# Shaping a nanobody against a bacterial YdhG-like protein

The target is a bacterial YdhG-like domain-containing protein, possibly represented here by just one domain. The binder is a nanobody, numbered sequentially along its chain rather than by an antibody scheme.

Target: MPKLATADTTAAVDQFMAALDHPFKAEIEALRRAMRAVDPSIAEGIKWNAPSWRTSDYFATTHLRSKAGLGLILHLGAKARELPEGGLQIADPTGLLKWLGKDRAQVEFTSAADFMAKLPALQAVLKGWIRHV

Starting design: QVQLQESGGGSVQAGGSLKLSCAASGRTFSTLVIGWFRQAPGQDREFVATIWGDGGTLYADSVKGRFTISRDNAKNTGYLQMNSLKPEDTAVYYCAATILNPDDGTELRWYWGQGTQVTVSS

Here is the predicted structure of the unmutated complex.
Amino acid sequence: MPKLATADTTAAVDQFMAALDHPFKAEIEALRRAMRAVDPSIAEGIKWNAPSWRTSDYFATTHLRSKAGLGLILHLGAKARELPEGGLQIADPTGLLKWLGKDRAQVEFTSAADFMAKLPALQAVLKGWIRHV
Amino acid sequence: QVQLQESGGGSVQAGGSLKLSCAASGRTFSTLVIGWFRQAPGQDREFVATIWGDGGTLYADSVKGRFTISRDNAKNTGYLQMNSLKPEDTAVYYCAATILNPDDGTELRWYWGQGTQVTVSS
Repeated sequence: MPKLATADTTAAVDQFMAALDHPFKAEIEALRRAMRAVDPSIAEGIKWNAPSWRTSDYFATTHLRSKAGLGLILHLGAKARELPEGGLQIADPTGLLKWLGKDRAQVEFTSAADFMAKLPALQAVLKGWIRHV
Repeated sequence: QVQLQESGGGSVQAGGSLKLSCAASGRTFSTLVIGWFRQAPGQDREFVATIWGDGGTLYADSVKGRFTISRDNAKNTGYLQMNSLKPEDTAVYYCAATILNPDDGTELRWYWGQGTQVTVSS
């Protein structure tokens, strides 16, 4: 039997991606490249049965069943946290984030063109988000 | 600053091929995401294709299977091979670049070449 990769690894994400049949597979691979470029502390893994990213804790998870095409959920992991005074402070001048709660937001991608248009704003938002993780 | 110079545009008959080149300078080429966009008269500029430093690609649906983006990091040059050309591909083609995670505080944005004309006749 082949040795199973642990879920908190790039190998696990590679295995998940090799088996994935999704119309936004190429955009998910591009998202992996974008995440690696944000900060050296970011690692990837499979959490909640989807490609996900962590620093000290998981903070981003793909939403593979988004009706828009592909979603990315930004969060602060599984445990409730005390939020900083004034809430999460994320610079988002283009309005990229769709807030789902005080500590949870979604970015949506509808095409390769839409992903590429959002890439600069996504990089900036991710840099800000990980400071709260 | 990133400087981009396109070449290889021209006129061809429908069904023909052209290869565009984009020479880049001003930054380490391997850190650039290279893209091609196009603009037909009276239309908005539209995305065509991108290629990352590691060779990963994305394509617009309208060109998948006909166009191939590539890069030669040793020559600081990106390419767009365009096959099975249609009159609808007629446009000015722009090379573009962006920098992932610029470490000098540079704003994330696209840098643009001046464009090269591609004309596909019936």

Every structure and outcome here comes from computational prediction, and no binding has been measured.

The nanobody sits across two helical stretches of the target. From CDR2, W52 bridges them, touching target A30, R33, F115 and M116. Binder D54 forms a salt bridge with target R33, while binder L58 rests against A26, E27, A112 and M116. Framework F47 covers target A112, A113 and M116, and the binder's T50 and W110 also meet M116. In CDR3, L100 and N101 touch target A37, and L108 lies against target P120 and Q123.

Each mutant is made from the running best and compared with it. Mutations are always in the binder.

## 1. T28D

T28, in CDR1, has no lasting contact with the target. Predicted affinity following T28D turns out essentially unchanged. The aspartate finds no partner either, so its charge probably sits too far away to matter. T28 stays.

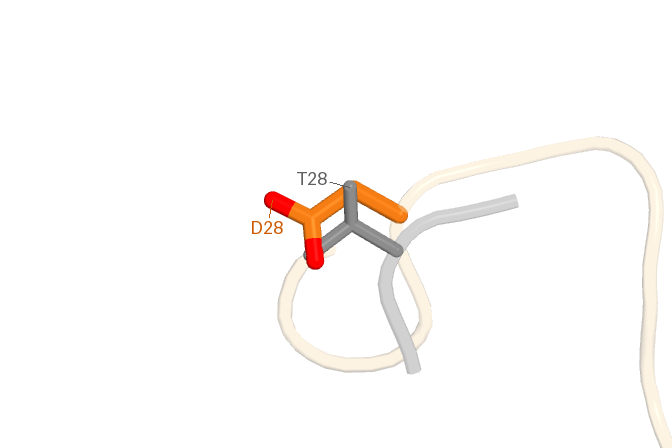
T28D, with the old side chain gray and the new one orange; target residues, blue in these close-ups, are too distant to appear. The close-ups each come from a single predicted structure, whose polar contacts are dashed; the text counts only contacts that most of the models share.

## 2. G56L

G56, in CDR2, only grazes target R33. The predicted effect of G56L on affinity is beneficial, and this mutant becomes the running best.

Leucine lies against target E29, A30 and R33. Glutamate and arginine have hydrocarbon stems beneath their charged tips, and together with alanine these offer a nonpolar surface. Covering it, which glycine cannot do, is the likely gain.

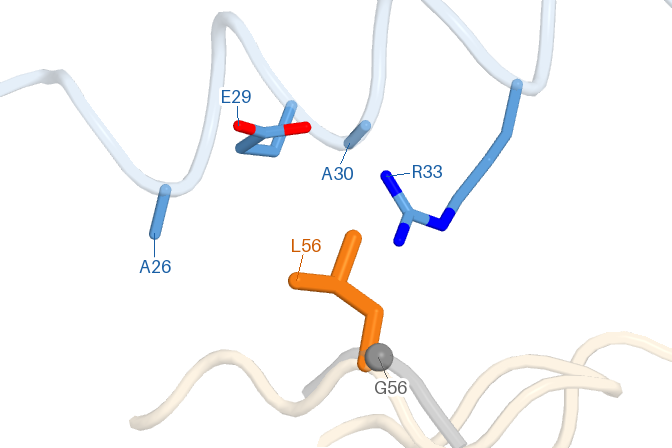
G56L beside target A26, E29, A30 and R33.

## 3. L58Y

In the running best, L58 of CDR2 touches target A26, E27 and A112. With L58Y, the binder is predicted to bind far more weakly.

The mutant cannot be placed reliably on the target, so there are no new contacts to interpret. A rigid ring with a hydroxyl may fit poorly where the two helical stretches meet. L58 stays.

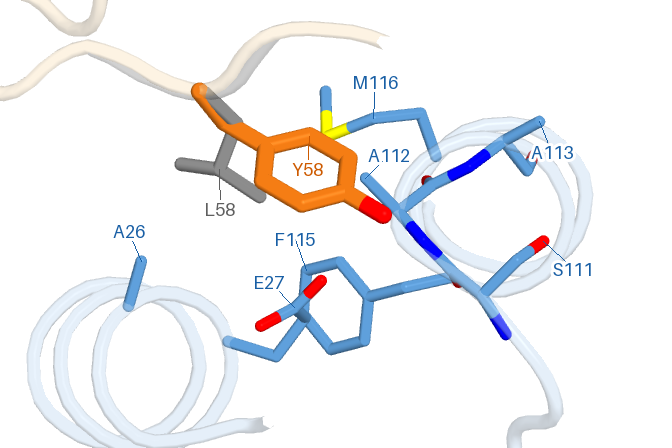
L58Y laid onto the earlier design's pose, near target A26, E27, A112 and M116.

## 4. T50Y

T50, in CDR2, touches target M116. The prediction for T50Y shows affinity sharply down, and threonine is kept.

Tyrosine still meets M116, but binder F47 loses that residue and binder W52 loses target F115 and L119. The large ring plausibly crowds its neighbors at an already occupied spot.

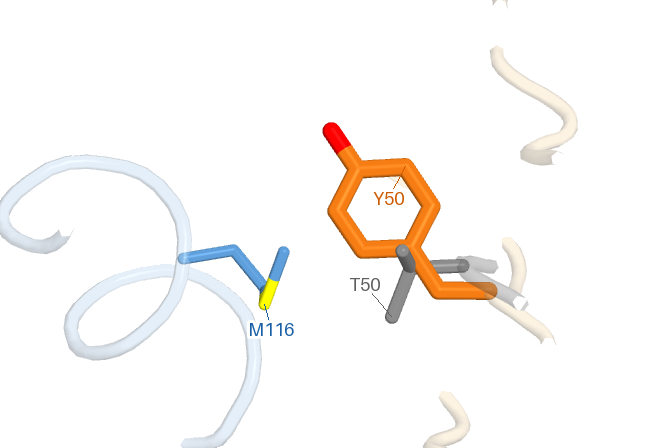
T50Y beside target M116.

## 5. V33T

Binder V33, in CDR1, just brushes target M116. Modelling places V33T about level with the running best, so it is not adopted.

Threonine, similar in shape but more polar, holds no contact. Binder W52 loses target F115 and L119, and binder L100 loses A37. Since the same W52 losses occur here without a clear penalty, they cannot alone explain T50Y.

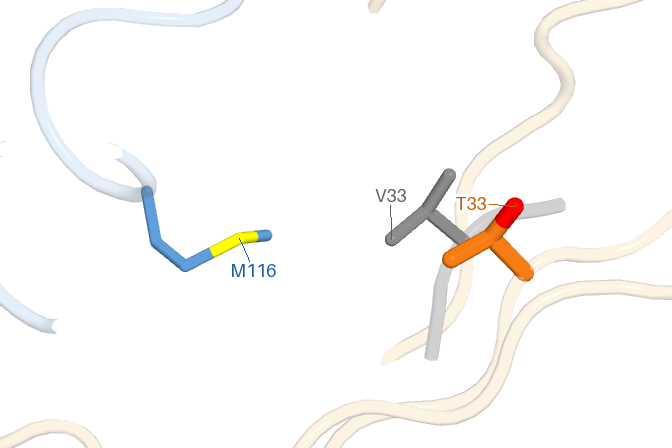
V33T near target M116.

## 6. L100F

L100, in CDR3, lies against target A37 and L119. Computed affinity following L100F turns out much the same, and leucine remains.

Phenylalanine keeps both contacts and adds target A34. The backbone of binder L108 gains a hydrogen bond to target Q123, while binder W52 loses F115. This patch appears to accept a larger hydrophobic group without rewarding it.

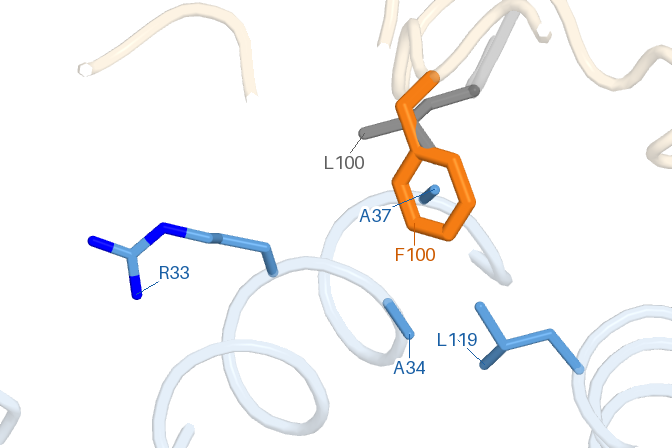
L100F, with the old binder laid onto the new pose, near target R33, A34, A37 and L119.

## 7. L58F

L58 rests on target A26, E27 and A112. The expected effect of L58F on affinity is detrimental, though less so than that of tyrosine.

The ring keeps A26 and E27 and reaches A30 and M116, but leaves A112; binder L100 also picks up target Q123. Hydrophobicity alone is evidently insufficient, and leucine's branched shape probably fits better than a flat ring. L58 stays.

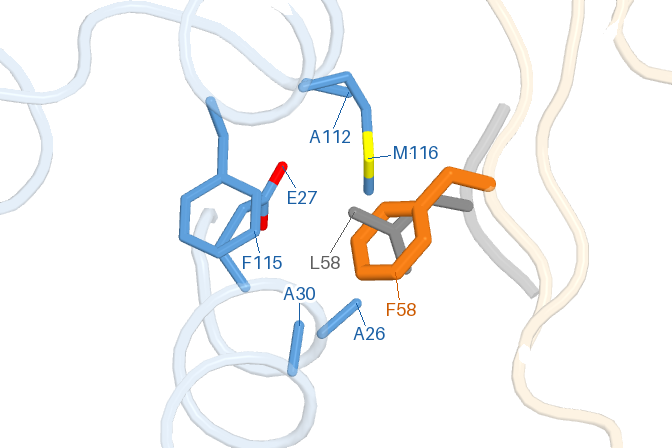
L58F among target A26, E27, A30, A112 and M116.

## 8. L58G

L58G removes the side chain that touches target A26, E27 and A112. This binder is predicted to bind much more weakly than the running best and is dropped.

Glycine maintains no target contact. Binder W52 loses F115, although L100 gains Q123. The likely cost is an unfilled space between the helices, perhaps with a floppier backbone as well.

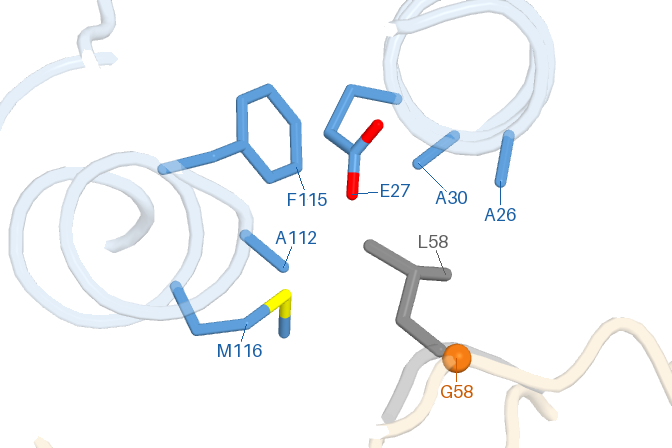
L58G near target A26, E27 and A112.

## 9. L58K

L58K puts a positive charge in place of the leucine contacting target A26, E27 and A112. Predicted affinity falls steeply, so leucine is retained.

No trustworthy bound arrangement emerges. Lysine might seem a natural partner for E27, but the surroundings are largely nonpolar, and stripping water from a charge there is probably costly.

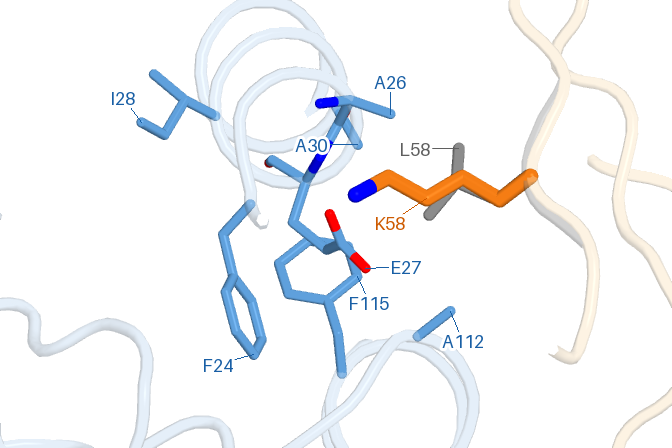
L58K laid onto the earlier design's pose, near target F24, A26, E27, A112 and F115.

## 10. L58R

L58R replaces the same leucine, against target A26, E27 and A112, with a longer side chain and a more diffuse charge. The prediction puts it far below the running best.

Again the binder's placement is uncertain. Taken together, the mutants here suggest a need for a medium-sized aliphatic side chain, and L58 stays.

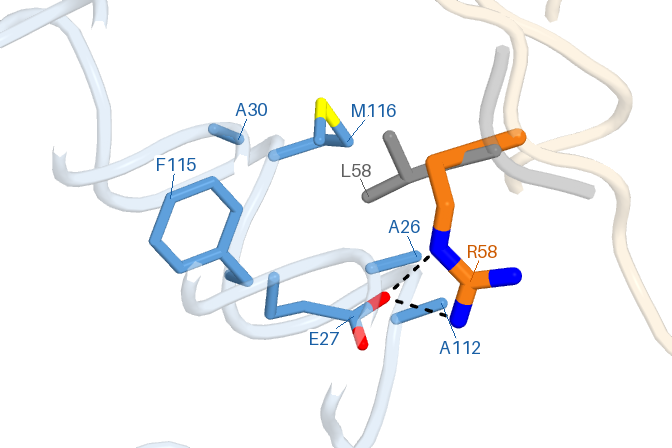
L58R near target A26, E27, A30, A112 and M116.

## 11. N101L

N101, in CDR3, touches target A37 and hydrogen-bonds to its backbone and to target K127. Modelled affinity following N101L turns out about the same.

Leucine gives up those hydrogen bonds and instead lies against target A37, V38, Q123 and K127. Nonpolar contact seems to repay the lost polar interactions, with nothing left over. N101 is kept.

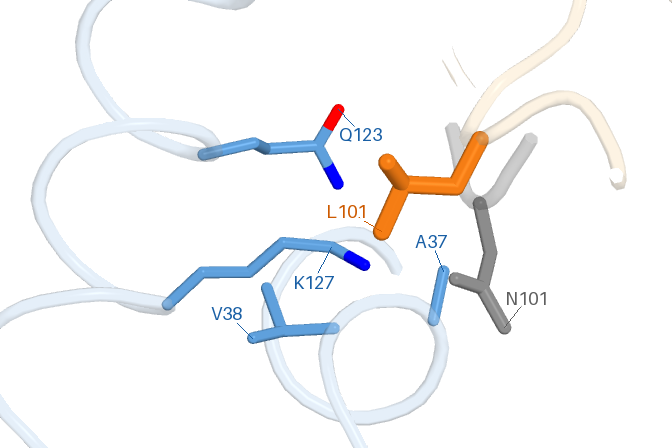
N101L among target A37, V38, Q123 and K127.

## 12. L100R

L100 contacts target A37 and L119. The computed effect of L100R on affinity is unfavorable, and the mutant is set aside.

Arginine loses both contacts and brings its charge close to target R36. Binder N101 loses its hydrogen bond to the A37 backbone, W52 loses target F115, and L58 shifts from A112 to F115. Repulsion and lost hydrophobic cover are both plausible causes.

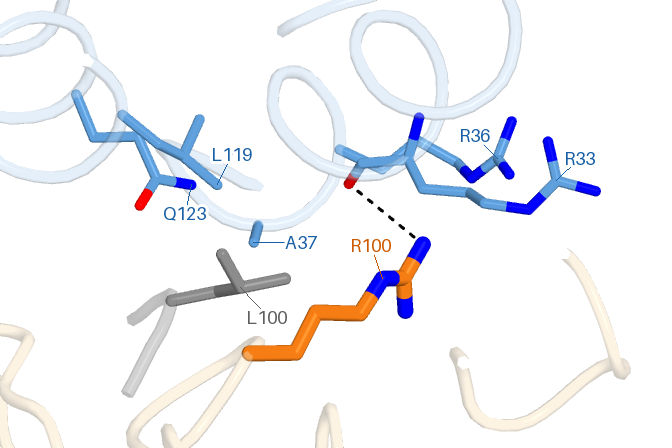
L100R near target R33, R36, A37 and L119.

## 13. L56S

L56 covers target E29, A30 and R33. With L56S, the binder is expected to bind far more weakly, so leucine stays.

Serine touches only R33. Binder D54 no longer nestles against R33, and W52 loses target F115 and L119. New contacts from binder T98 to P120 and L100 to Q123 do not compensate. A small polar group, like the original glycine, probably leaves this surface uncovered.

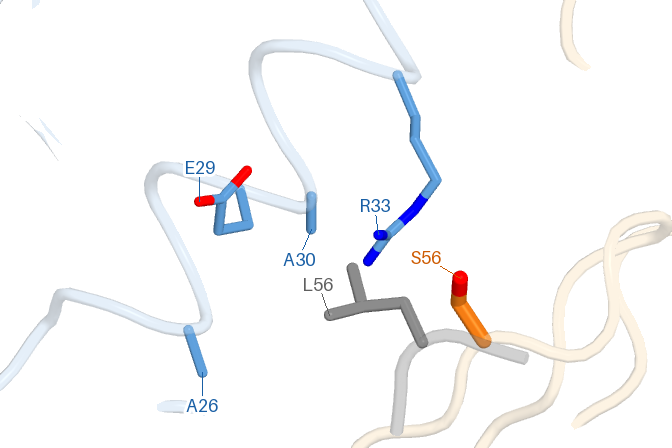
L56S beside target A26, E29, A30 and R33.

## 14. L56R

L56R places a long, charged side chain where leucine meets target E29, A30 and R33. Predicted affinity drops sharply, and L56 is again retained.

Arginine touches R33, bringing like charges together. Binder D54 loses its contact and salt bridge with R33, and W52 loses F115. Size alone does not seem to serve here, since the charge likely disrupts a neighboring interaction.

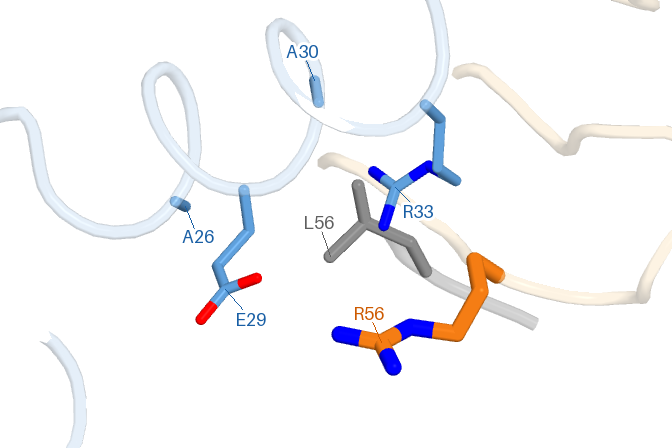
L56R beside target A26, E29, A30 and R33.

## 15. L100V

L100V shortens the side chain that touches target A37 and L119. Modelling sets this mutant roughly even with the running best, which is unchanged.

Valine contacts target A34 instead and its backbone hydrogen-bonds to Q123, while binder W52 loses F115. With valine, leucine and phenylalanine comparable, nonpolar character appears to matter more than size.

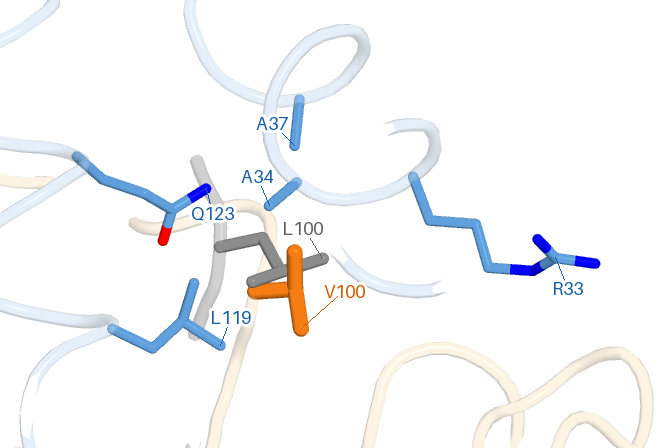
L100V near target A34, A37, L119 and Q123.

## 16. R109A

R109, in CDR3, makes only glancing contact with target P120. Expected affinity following R109A turns out largely unaltered.

Alanine grazes P120 too, and binder L58 loses target A26. The arginine side chain probably contributes little, but removing it offers no advantage, so R109 stays.

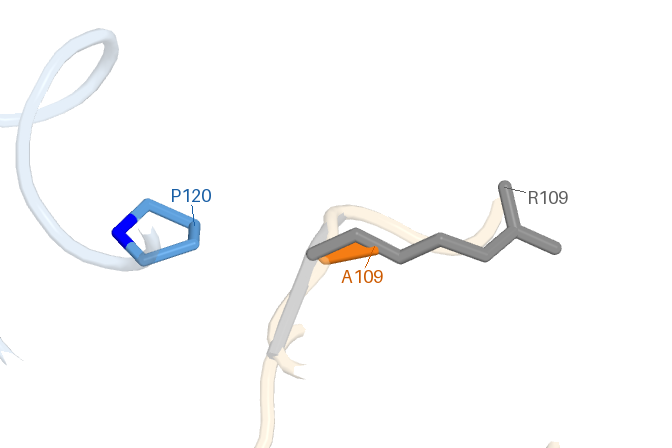
R109A near target P120.

## 17. T98F

T98, in CDR3, has no persistent target contact. The predicted effect of T98F on affinity is favorable, making this the running best, with L56 carried along.

Phenylalanine reaches target L119, P120 and Q123. Binder L100 gains A34, while L108 gives up P120. The ring likely spans a gap that threonine could not, covering the nonpolar leucine and proline surfaces.

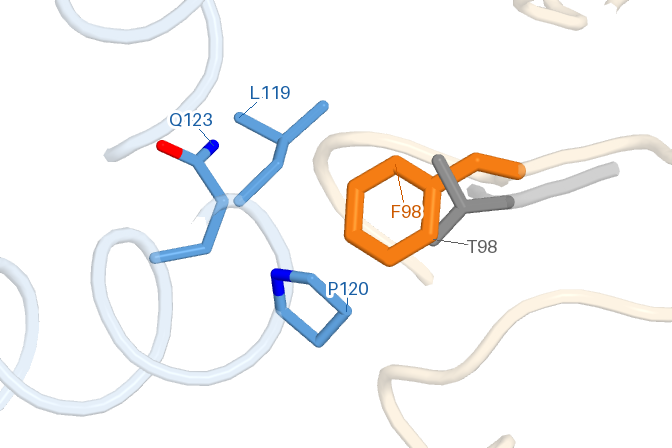
T98F against target L119, P120 and Q123.

## 18. Y59F

Y59, in CDR2, lightly brushes target A112. With Y59F, the binder is predicted to bind about as strongly as the running best.

Phenylalanine makes the same faint contact, suggesting that the hydroxyl matters little. Y59 is kept.

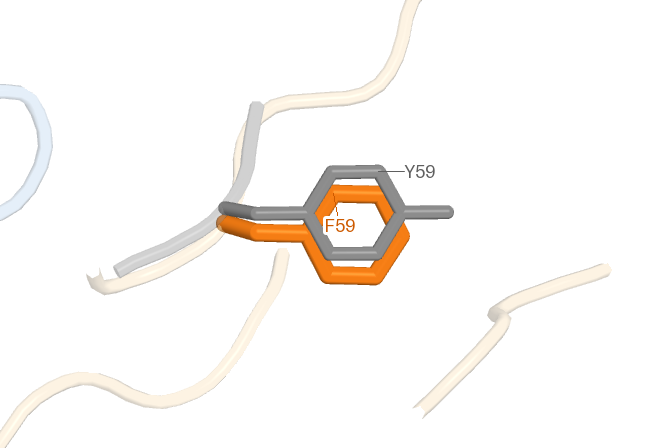
Y59F, with no target residue near enough to be drawn.

## The best design

The overall best carries G56L and T98F. It is predicted to bind far better than the starting design, with a confidently modelled interface.

Final design: QVQLQESGGGSVQAGGSLKLSCAASGRTFSTLVIGWFRQAPGQDREFVATIWGDGLTLYADSVKGRFTISRDNAKNTGYLQMNSLKPEDTAVYYCAAFILNPDDGTELRWYWGQGTQVTVSS

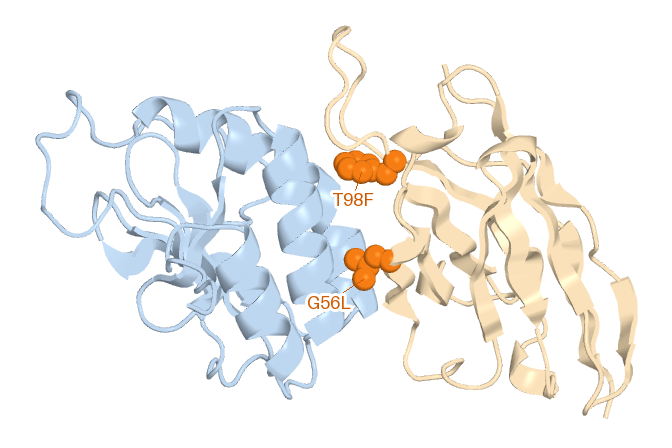
The whole final complex, target pale blue and binder pale orange, with side chains that differ from the start as orange spheres.

## What this target wants

The predictions favor broad hydrophobic cover of the two helical stretches. Binder F47, T50, W52 and W110 surround target M116, D54 pairs with target R33, and L108 meets Q123, A124 and K127. Of these, only T50 was mutated, so the others' importance is inferred from their contacts.

Binder position 56 favors leucine over target E29, A30 and R33, and position 98 favors phenylalanine against L119, P120 and Q123. Both gains come where the original residue made little or no contact. Position 58 prefers leucine to every alternative tried. Position 100 accepts nonpolar side chains of several sizes, and 101 accepts either asparagine's hydrogen bonds or leucine's nonpolar contacts. The mutations tried at 28, 33, 59 and 109 make little difference.

The predictions argue against aromatic bulk at 50 and 58, against shrinking 56 or 58, and against positive charge at 56, 58 or 100, where the target presents nonpolar surface or arginines of its own.